Student: What is the target, and how does the starting design sit on it?

Tutor: The target is a bacterial acyl-CoA thioester hydrolase, and the binder is a nanobody. Structures and binding outcomes here are all computed, not measured.

Student: These are the sequences, each numbered straight along its chain, without antibody numbering.

Target: MHTLPIQLRFNDIDTMGHVNNAVIMEFFDLGKARFFHECGFDTDMEDFTVMVVHVEVDFRGQIHLYDNVSVETAVERVGNKSLHLFQRVVKADGTLCAECRTVMSGYSRSAGTSAAIPDAVRALLTA

Starting design: EVQLVESGGGLVQAGGSLRLSCVASGITFPPKIMAWYRQPPGNERDWVATITSKRTYFADSVKGRFTVSRDNAKNTLYLQMNSLEPEDTATYYCWDHKYKIWGQGTLVTVSS

Structure prediction before any mutation:
Amino acid sequence: MHTLPIQLRFNDIDTMGHVNNAVIMEFFDLGKARFFHECGFDTDMEDFTVMVVHVEVDFRGQIHLYDNVSVETAVERVGNKSLHLFQRVVKADGTLCAECRTVMSGYSRSAGTSAAIPDAVRALLTA
Amino acid sequence: EVQLVESGGGLVQAGGSLRLSCVASGITFPPKIMAWYRQPPGNERDWVATITSKRTYFADSVKGRFTVSRDNAKNTLYLQMNSLEPEDTATYYCWDHKYKIWGQGTLVTVSS
């Protein structure tokens, strides 16, 4: 389970006094990006990448400006062309704020289509 | 032209060691992701180890026995193989993720 602390900003708070649900989606995206960066799967300049194709989110609790929150990211499984992630936004006291399941598809930029995850890259994702 | 050339294979007795080299040319070195694979006689190619800019990863069958390193001045990737077993007998290939290319391979034979 990879953990990324989130620095909340005034602009993250909506008129109802808590973090907007759309902003929570941004926390999940940042969690994925940091996870890939830290395992060495930095594909911005590579032909093979992964792209989000499906997202399911459950909002379980509100987040307020002075809350201390983190995004947790784990790989649930790696298929031939797919990567299945589970993520949570949690407060420092263990309160669950949101859960997210993401399906990403392997993609080749040069071919313009889905691609199998190479075994060498699979190792980075399952370690 | 992008090329990978493996060397250092040979015959070794069980318990012995070998160091394989993969010299890369025509690429910006060090590449972000490179790997070692091996193909045992009569079998499919198996993943052995991966090196990234951040860390190294190993197949369970070789953990603790194999290590991977780079020499940036020589554009060379290394696979250090220790405590070799007959099951390690294979042709070893270097692979570059960016260009999706393989070397020609170097044969390692481990005798009992």

Tutor: The binder's framework residues Y37 and W47 rest on the target's helical D119 and A120. In CDR2, T50 and Y57 meet that same helix, while T52 and K54 reach the target's H37 to G40 stretch. In CDR3, W95 covers target P118 and A120, H97 meets F48 and V121, and K98 lies against E46.

Student: In the first trial, does A35W increase binding, decrease it or leave it unchanged?

Tutor: Predicted binding decreases sharply. Binder A35, in CDR1, only grazes target A120, and with tryptophan no reliable complex emerges. There is probably too little room for a large ring. The starting sequence remains our working design, the reference for each substitution.

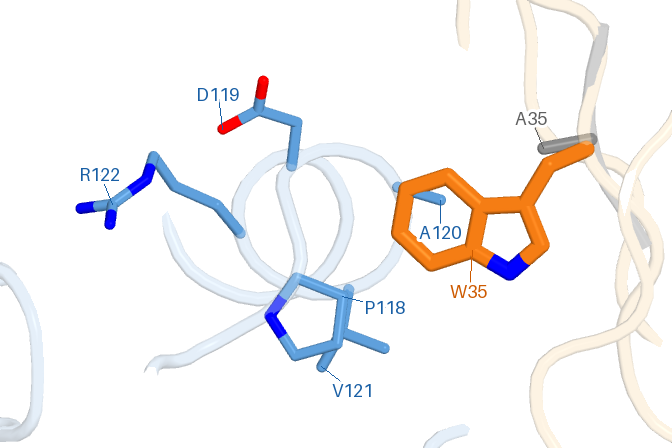
A35W laid onto the earlier pose near target A120, with the old side chain gray, the new one orange and target residues blue. In every panel, a dashed line is a polar contact in that particular model; a bond that most other predictions lack is treated as absent in the text.

Student: Should T50E bind worse than the working design?

Tutor: Yes, far worse in the prediction. Binder T50 hydrogen-bonds to the backbone of target A120 and touches L124. Glutamate yields no dependable pose, perhaps because a longer, charged side chain cannot replace that compact hydroxyl.

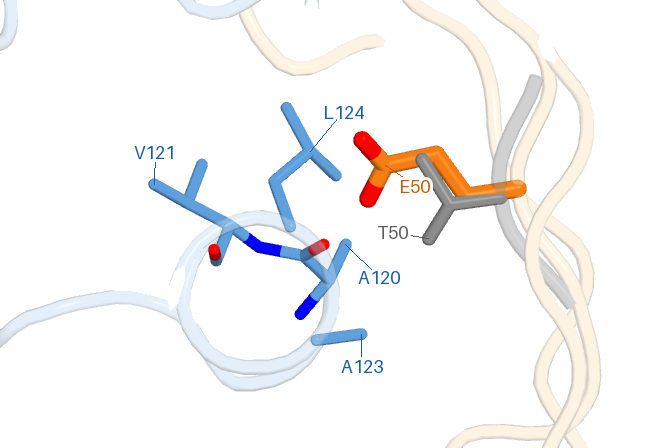
T50E laid onto the earlier pose near target A120 and L124.

Student: Does K98R count as a gain in binding?

Tutor: No, it is predicted to be neutral. Arginine keeps this CDR3 position against target E46 and adds a salt bridge. Such pairs must compete with water, which may limit the benefit. K98 stays.

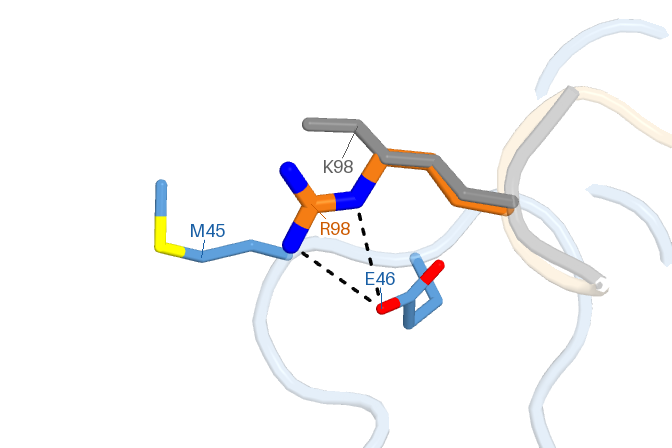
K98R beside target M45 and E46.

Student: How would you classify K32R?

Tutor: Computed binding is essentially unchanged. The CDR1 lysine brushes target D42, M45 and E46, and arginine brushes only E46. Both keep a positive charge near an acidic loop without engaging it closely, so K32 stays.

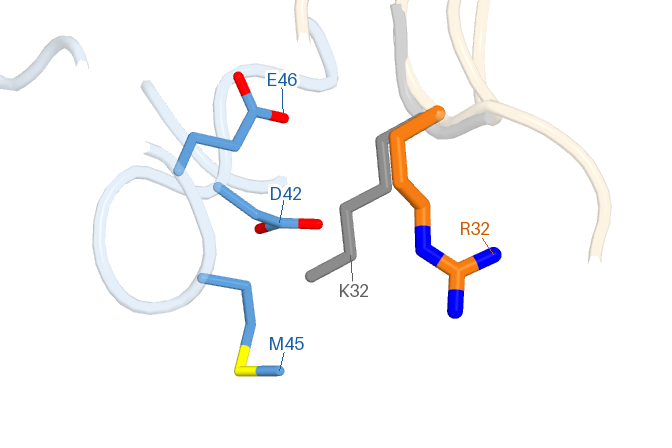
K32R near target D42, M45 and E46.

Student: Would H97Y weaken binding?

Tutor: No, the prediction is about the same. Tyrosine keeps histidine's contacts with target F48 and V121, adds F41 and E46, and hydrogen-bonds to the F48 backbone. Elsewhere, binder K54 loses target E38. More contact need not mean a better design, and H97 stays.

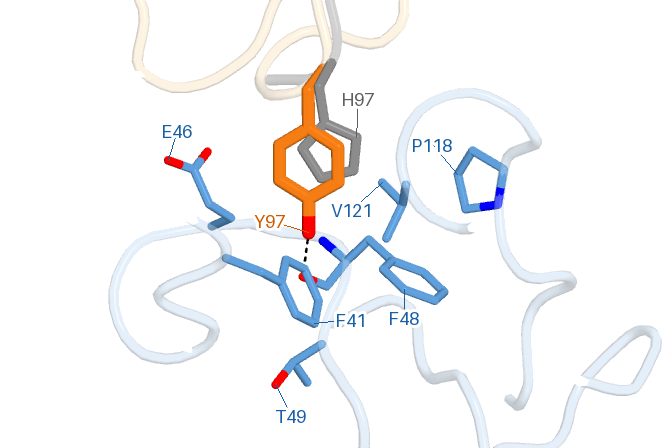
H97Y among target F41, E46, F48 and V121.

Student: Is Y57H a gain?

Tutor: No, it is a large predicted loss. Binder Y57 lies on target A123, L124 and A127 and hydrogen-bonds to the C39 backbone. Histidine gives no trustworthy pose. Its smaller, more polar ring may suit this nonpolar surface poorly.

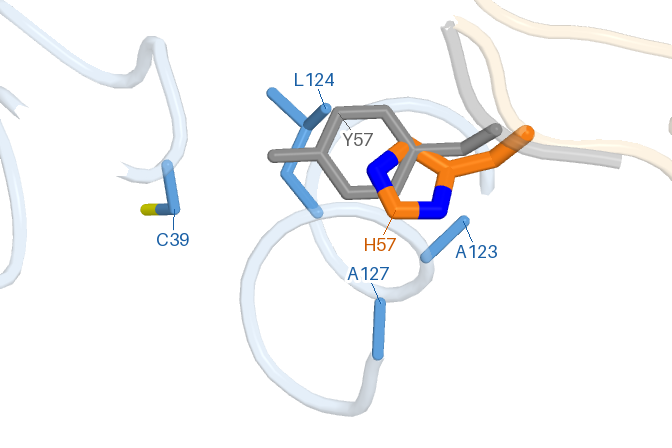
Y57H near target C39, A123, L124 and A127.

Student: Which way does W95Y move binding?

Tutor: Steeply down, as modelled. Binder W95 covers target P118 and A120, and with tyrosine the complex cannot be placed reliably. Proline packs well against aromatic faces, and this patch probably needs tryptophan's broader one.

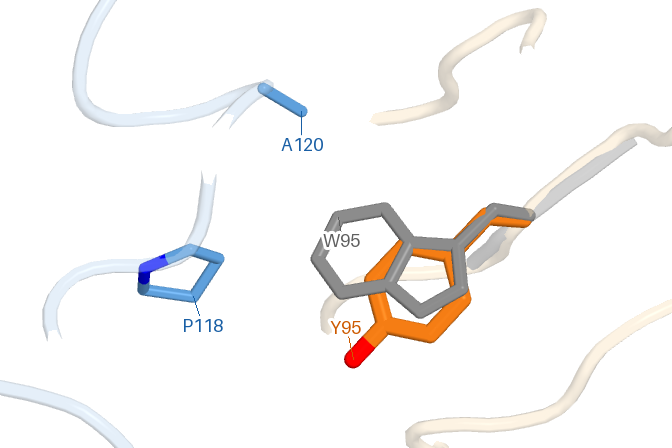
W95Y laid onto the earlier pose beside target P118 and A120.

Student: Should Y57T bind worse?

Tutor: No, it is predicted to bind better, and it joins the working design. Threonine keeps target A123 and L124 but gives up A127 and the C39 hydrogen bond, and binder Y37 loses its packing against target A120. However, binder R55 now touches target C39 and L124 and bonds to the L124 backbone. Removing the ring may let that neighbour settle in.

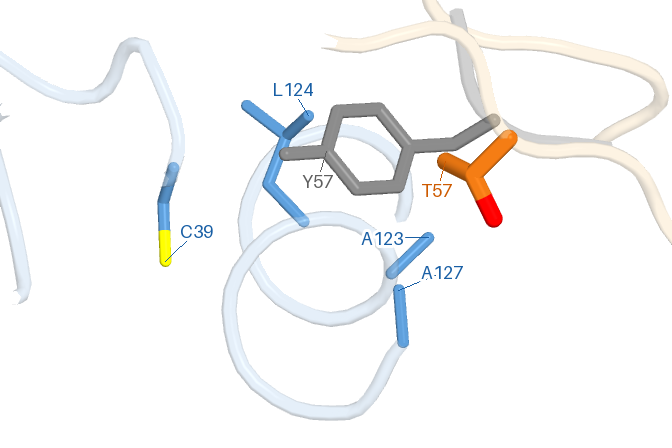
Y57T near target C39, A123, L124 and A127.

Student: Does T57S gain binding?

Tutor: No, it loses binding in the prediction. Serine keeps target A123 and bonds to its backbone, but lets go of L124, while binder K98 loses target E46. Threonine's methyl group seems to offer more here than the new bond does.

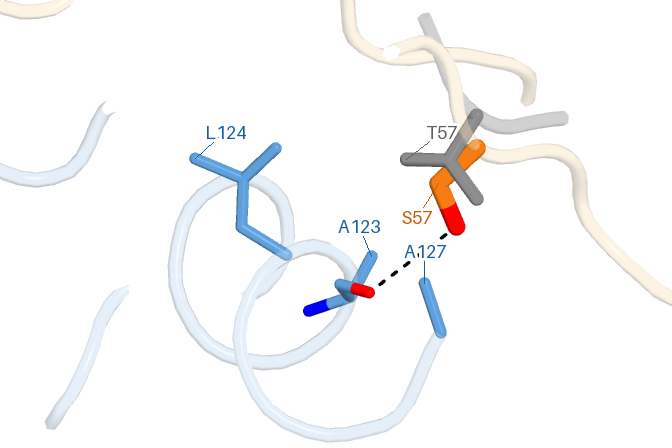
T57S beside target A123, L124 and A127.

Student: What is the effect of K54S?

Tutor: Predicted binding decreases. Binder K54 stretches along target H37, E38, C39 and G40, whereas serine only skims E38 and G40. Binder R55 and K98 also lose target A127 and E46, respectively. Lysine's reach probably matters at this helix end.

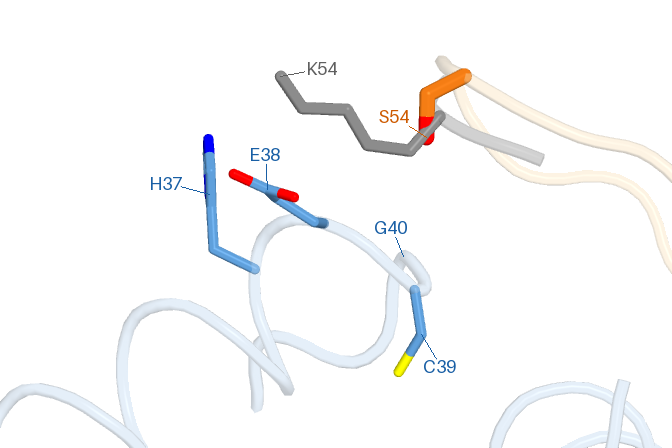
K54S beside target H37, E38, C39 and G40.

Student: Would T50I be weaker than the working design?

Tutor: Yes, it is expected to be much weaker, and no credible pose appears. Isoleucine branches like threonine, but it is larger and has no hydroxyl to bond to the target's A120 backbone. Either difference could be responsible.

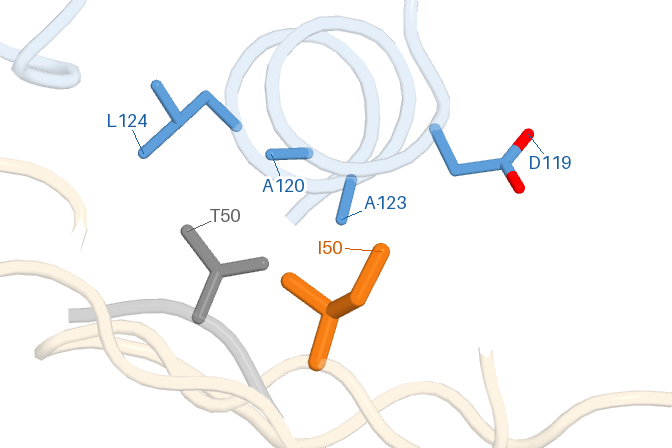
T50I near target A120, A123 and L124.

Student: Should K100Q be considered a gain?

Tutor: Yes, it is a predicted gain, and we carry it forward. The CDR3 lysine forms a salt bridge with target D47, while glutamine merely grazes F48. Binder H97 gains a hydrogen bond to target E46 but loses V121, and binder Y37 regains target A120. The contacts at position 100 do not explain the result, though adjustments around it might.

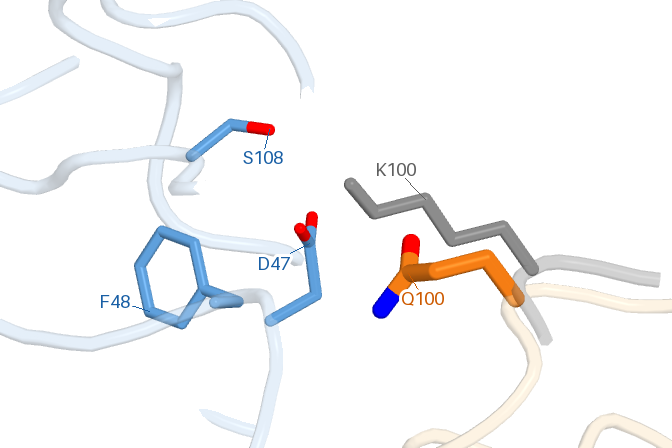
K100Q near target D47 and F48.

Student: Is binding up, down or unchanged with T52V?

Tutor: Down, by the prediction. Binder T52 bonds to the target's C39 backbone and touches G40 and L124; valine retains only L124. Binder K54 loses target H37 and E38, and binder I33 trades target F41 for T43 and D44. Since valine is close to threonine in shape, the missing hydroxyl is the likely cause.

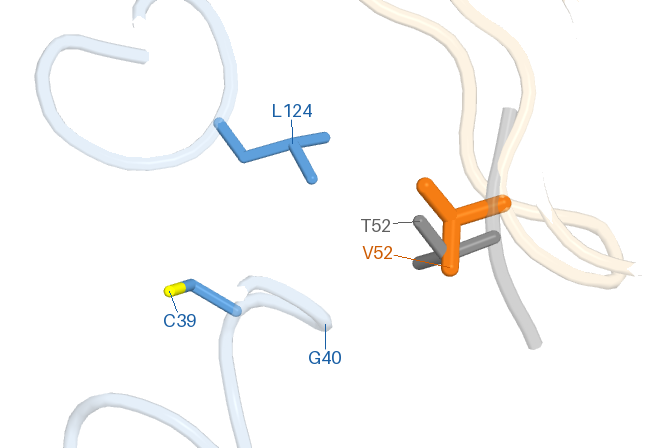
T52V beside target C39, G40 and L124.

Student: Should T50D bind worse?

Tutor: Yes, the predicted drop is large, with no convincing complex. Aspartate is near threonine in size, but its carboxylate normally cannot donate a hydrogen bond, and it would put a charge against target A120 and L124. Being small and polar appears insufficient.

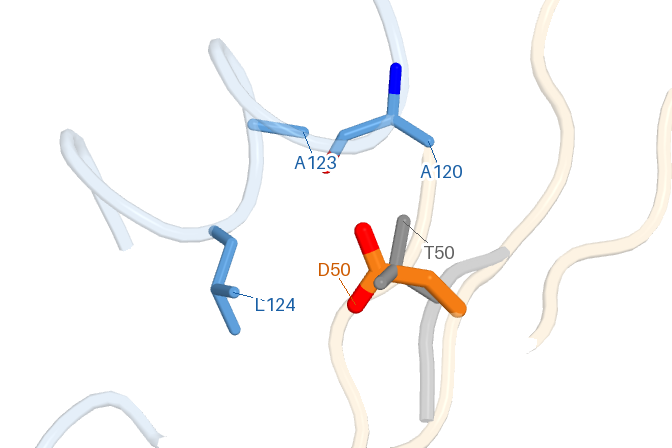
T50D laid onto the earlier pose near target A120, A123 and L124.

Student: Does T57R bring a gain?

Tutor: No, computed binding is neutral. Threonine now touches target A123 and A127. Arginine adds L124 and bonds to the backbone of A123, T126 and A127. Binder K54 and H97 gain a bond to target H37 and contact with V121, respectively, but binder T52 and K54 both lose target C39. These shifts may cancel, and T57 stays.

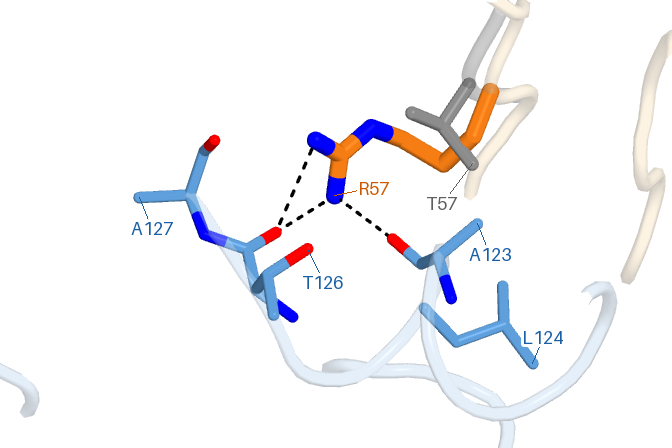
T57R beside target A123, L124, T126 and A127.

Student: How do you classify T50L?

Tutor: As a large predicted decrease, again without a reliable pose. Leucine might seem suited to target A120 and L124, but it adds bulk and cannot make threonine's bond to the backbone. Nonpolar packing alone seems no substitute.

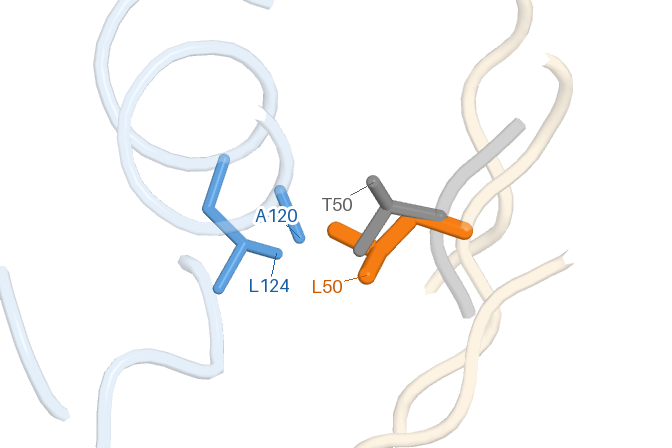
T50L near target A120 and L124.

Student: Would T57H bind less well?

Tutor: Yes, it is modelled as worse. Histidine keeps target A127 but trades A123 for L124. Binder T52 loses its bond to target C39, and binder K54 loses E38 and C39. A new salt bridge from binder K32 to target D44 does not make up the difference. The ring may unsettle CDR2 without supplying arginine's compensating bonds.

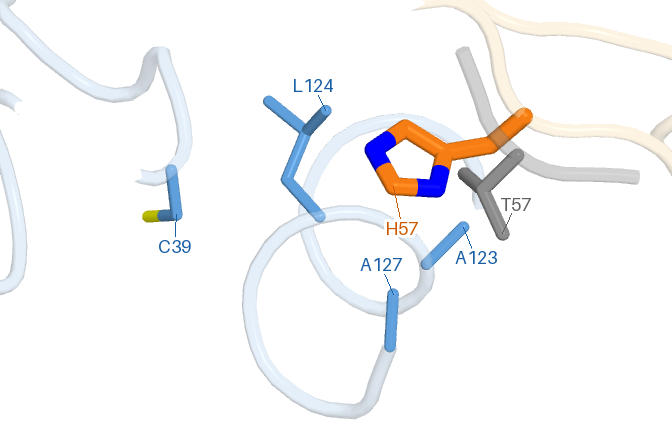
T57H near target C39, A123, L124 and A127.

Student: Is H97N a gain in binding?

Tutor: Yes, it gains predicted binding and enters the working design. Asparagine keeps the hydrogen bond to target E46 and the contact with F48. It adds a bond to the F48 backbone, and its own backbone pairs with that of D47. Binder K32 also settles against target D42 and E46. A compact amide may let CDR3 approach the target's main chain more closely than either ring does.

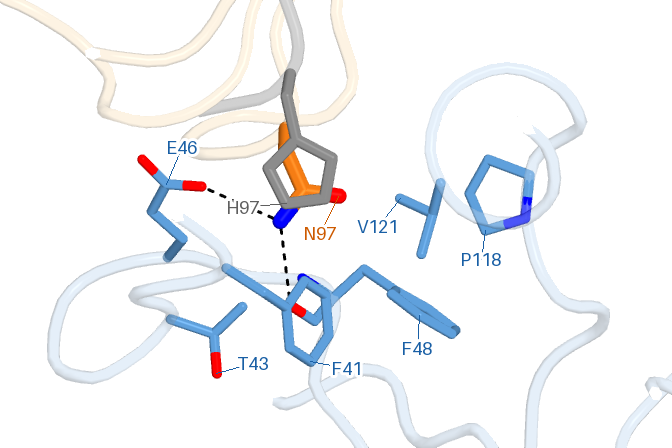
H97N among target F41, E46, F48 and V121.

Student: On this working design, what does K98R do?

Tutor: Predicted binding is again about unchanged. Both residues lie on target M45 and E46 and pair backbones with D47. Arginine adds a salt bridge and a backbone hydrogen bond to E46, and binder F29 and N97 gain some packing, but binder K32 and I33 lose contacts with E46. That looks like an even trade, so K98 stays.

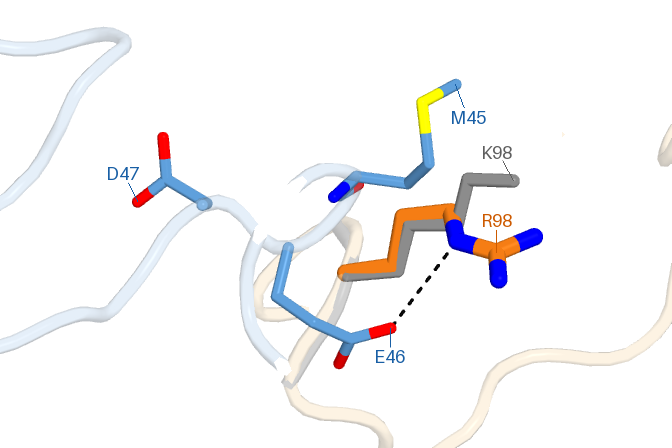
K98R beside target M45, E46 and D47.

Student: Which design comes out best overall?

Tutor: The one carrying Y57T, K100Q and H97N. It is predicted to bind far better than the start, and its interface is modelled with confidence.

Final design: EVQLVESGGGLVQAGGSLRLSCVASGITFPPKIMAWYRQPPGNERDWVATITSKRTTFADSVKGRFTVSRDNAKNTLYLQMNSLEPEDTATYYCWDNKYQIWGQGTLVTVSS

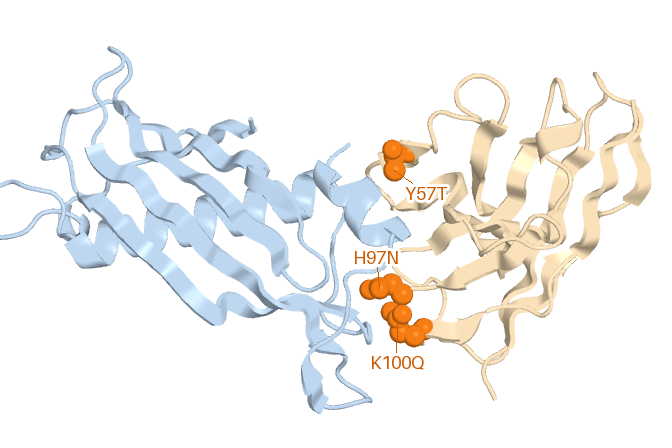
The final complex, with the target pale blue, the binder pale orange and side chains that differ from the start as orange spheres.

Student: So what does this target want from a binder?

Tutor: The predictions favor a close fit around the target's P118 to L124 stretch. Binder W95 supplies a broad aromatic face, alongside Y37 and W47, whose roles go untested, and position 35 does far better with alanine than tryptophan. Threonines at binder positions 50 and 52 offer small hydroxyl side chains to the target backbone at A120 and C39. Binder K54 provides reach along target H37 to G40, and position 57 favors threonine, with arginine about equal.

Along target E46 to F48, the predictions favor neutral amides at binder positions 97 and 100, and accept lysine or arginine at 32 and 98. They argue against acidic or larger nonpolar residues at 50, valine at 52, serine at 54 or 57, rings at 57 and tyrosine at 95. Nor do they reward a salt bridge for its own sake, so each new contact needs weighing against what its neighbours lose.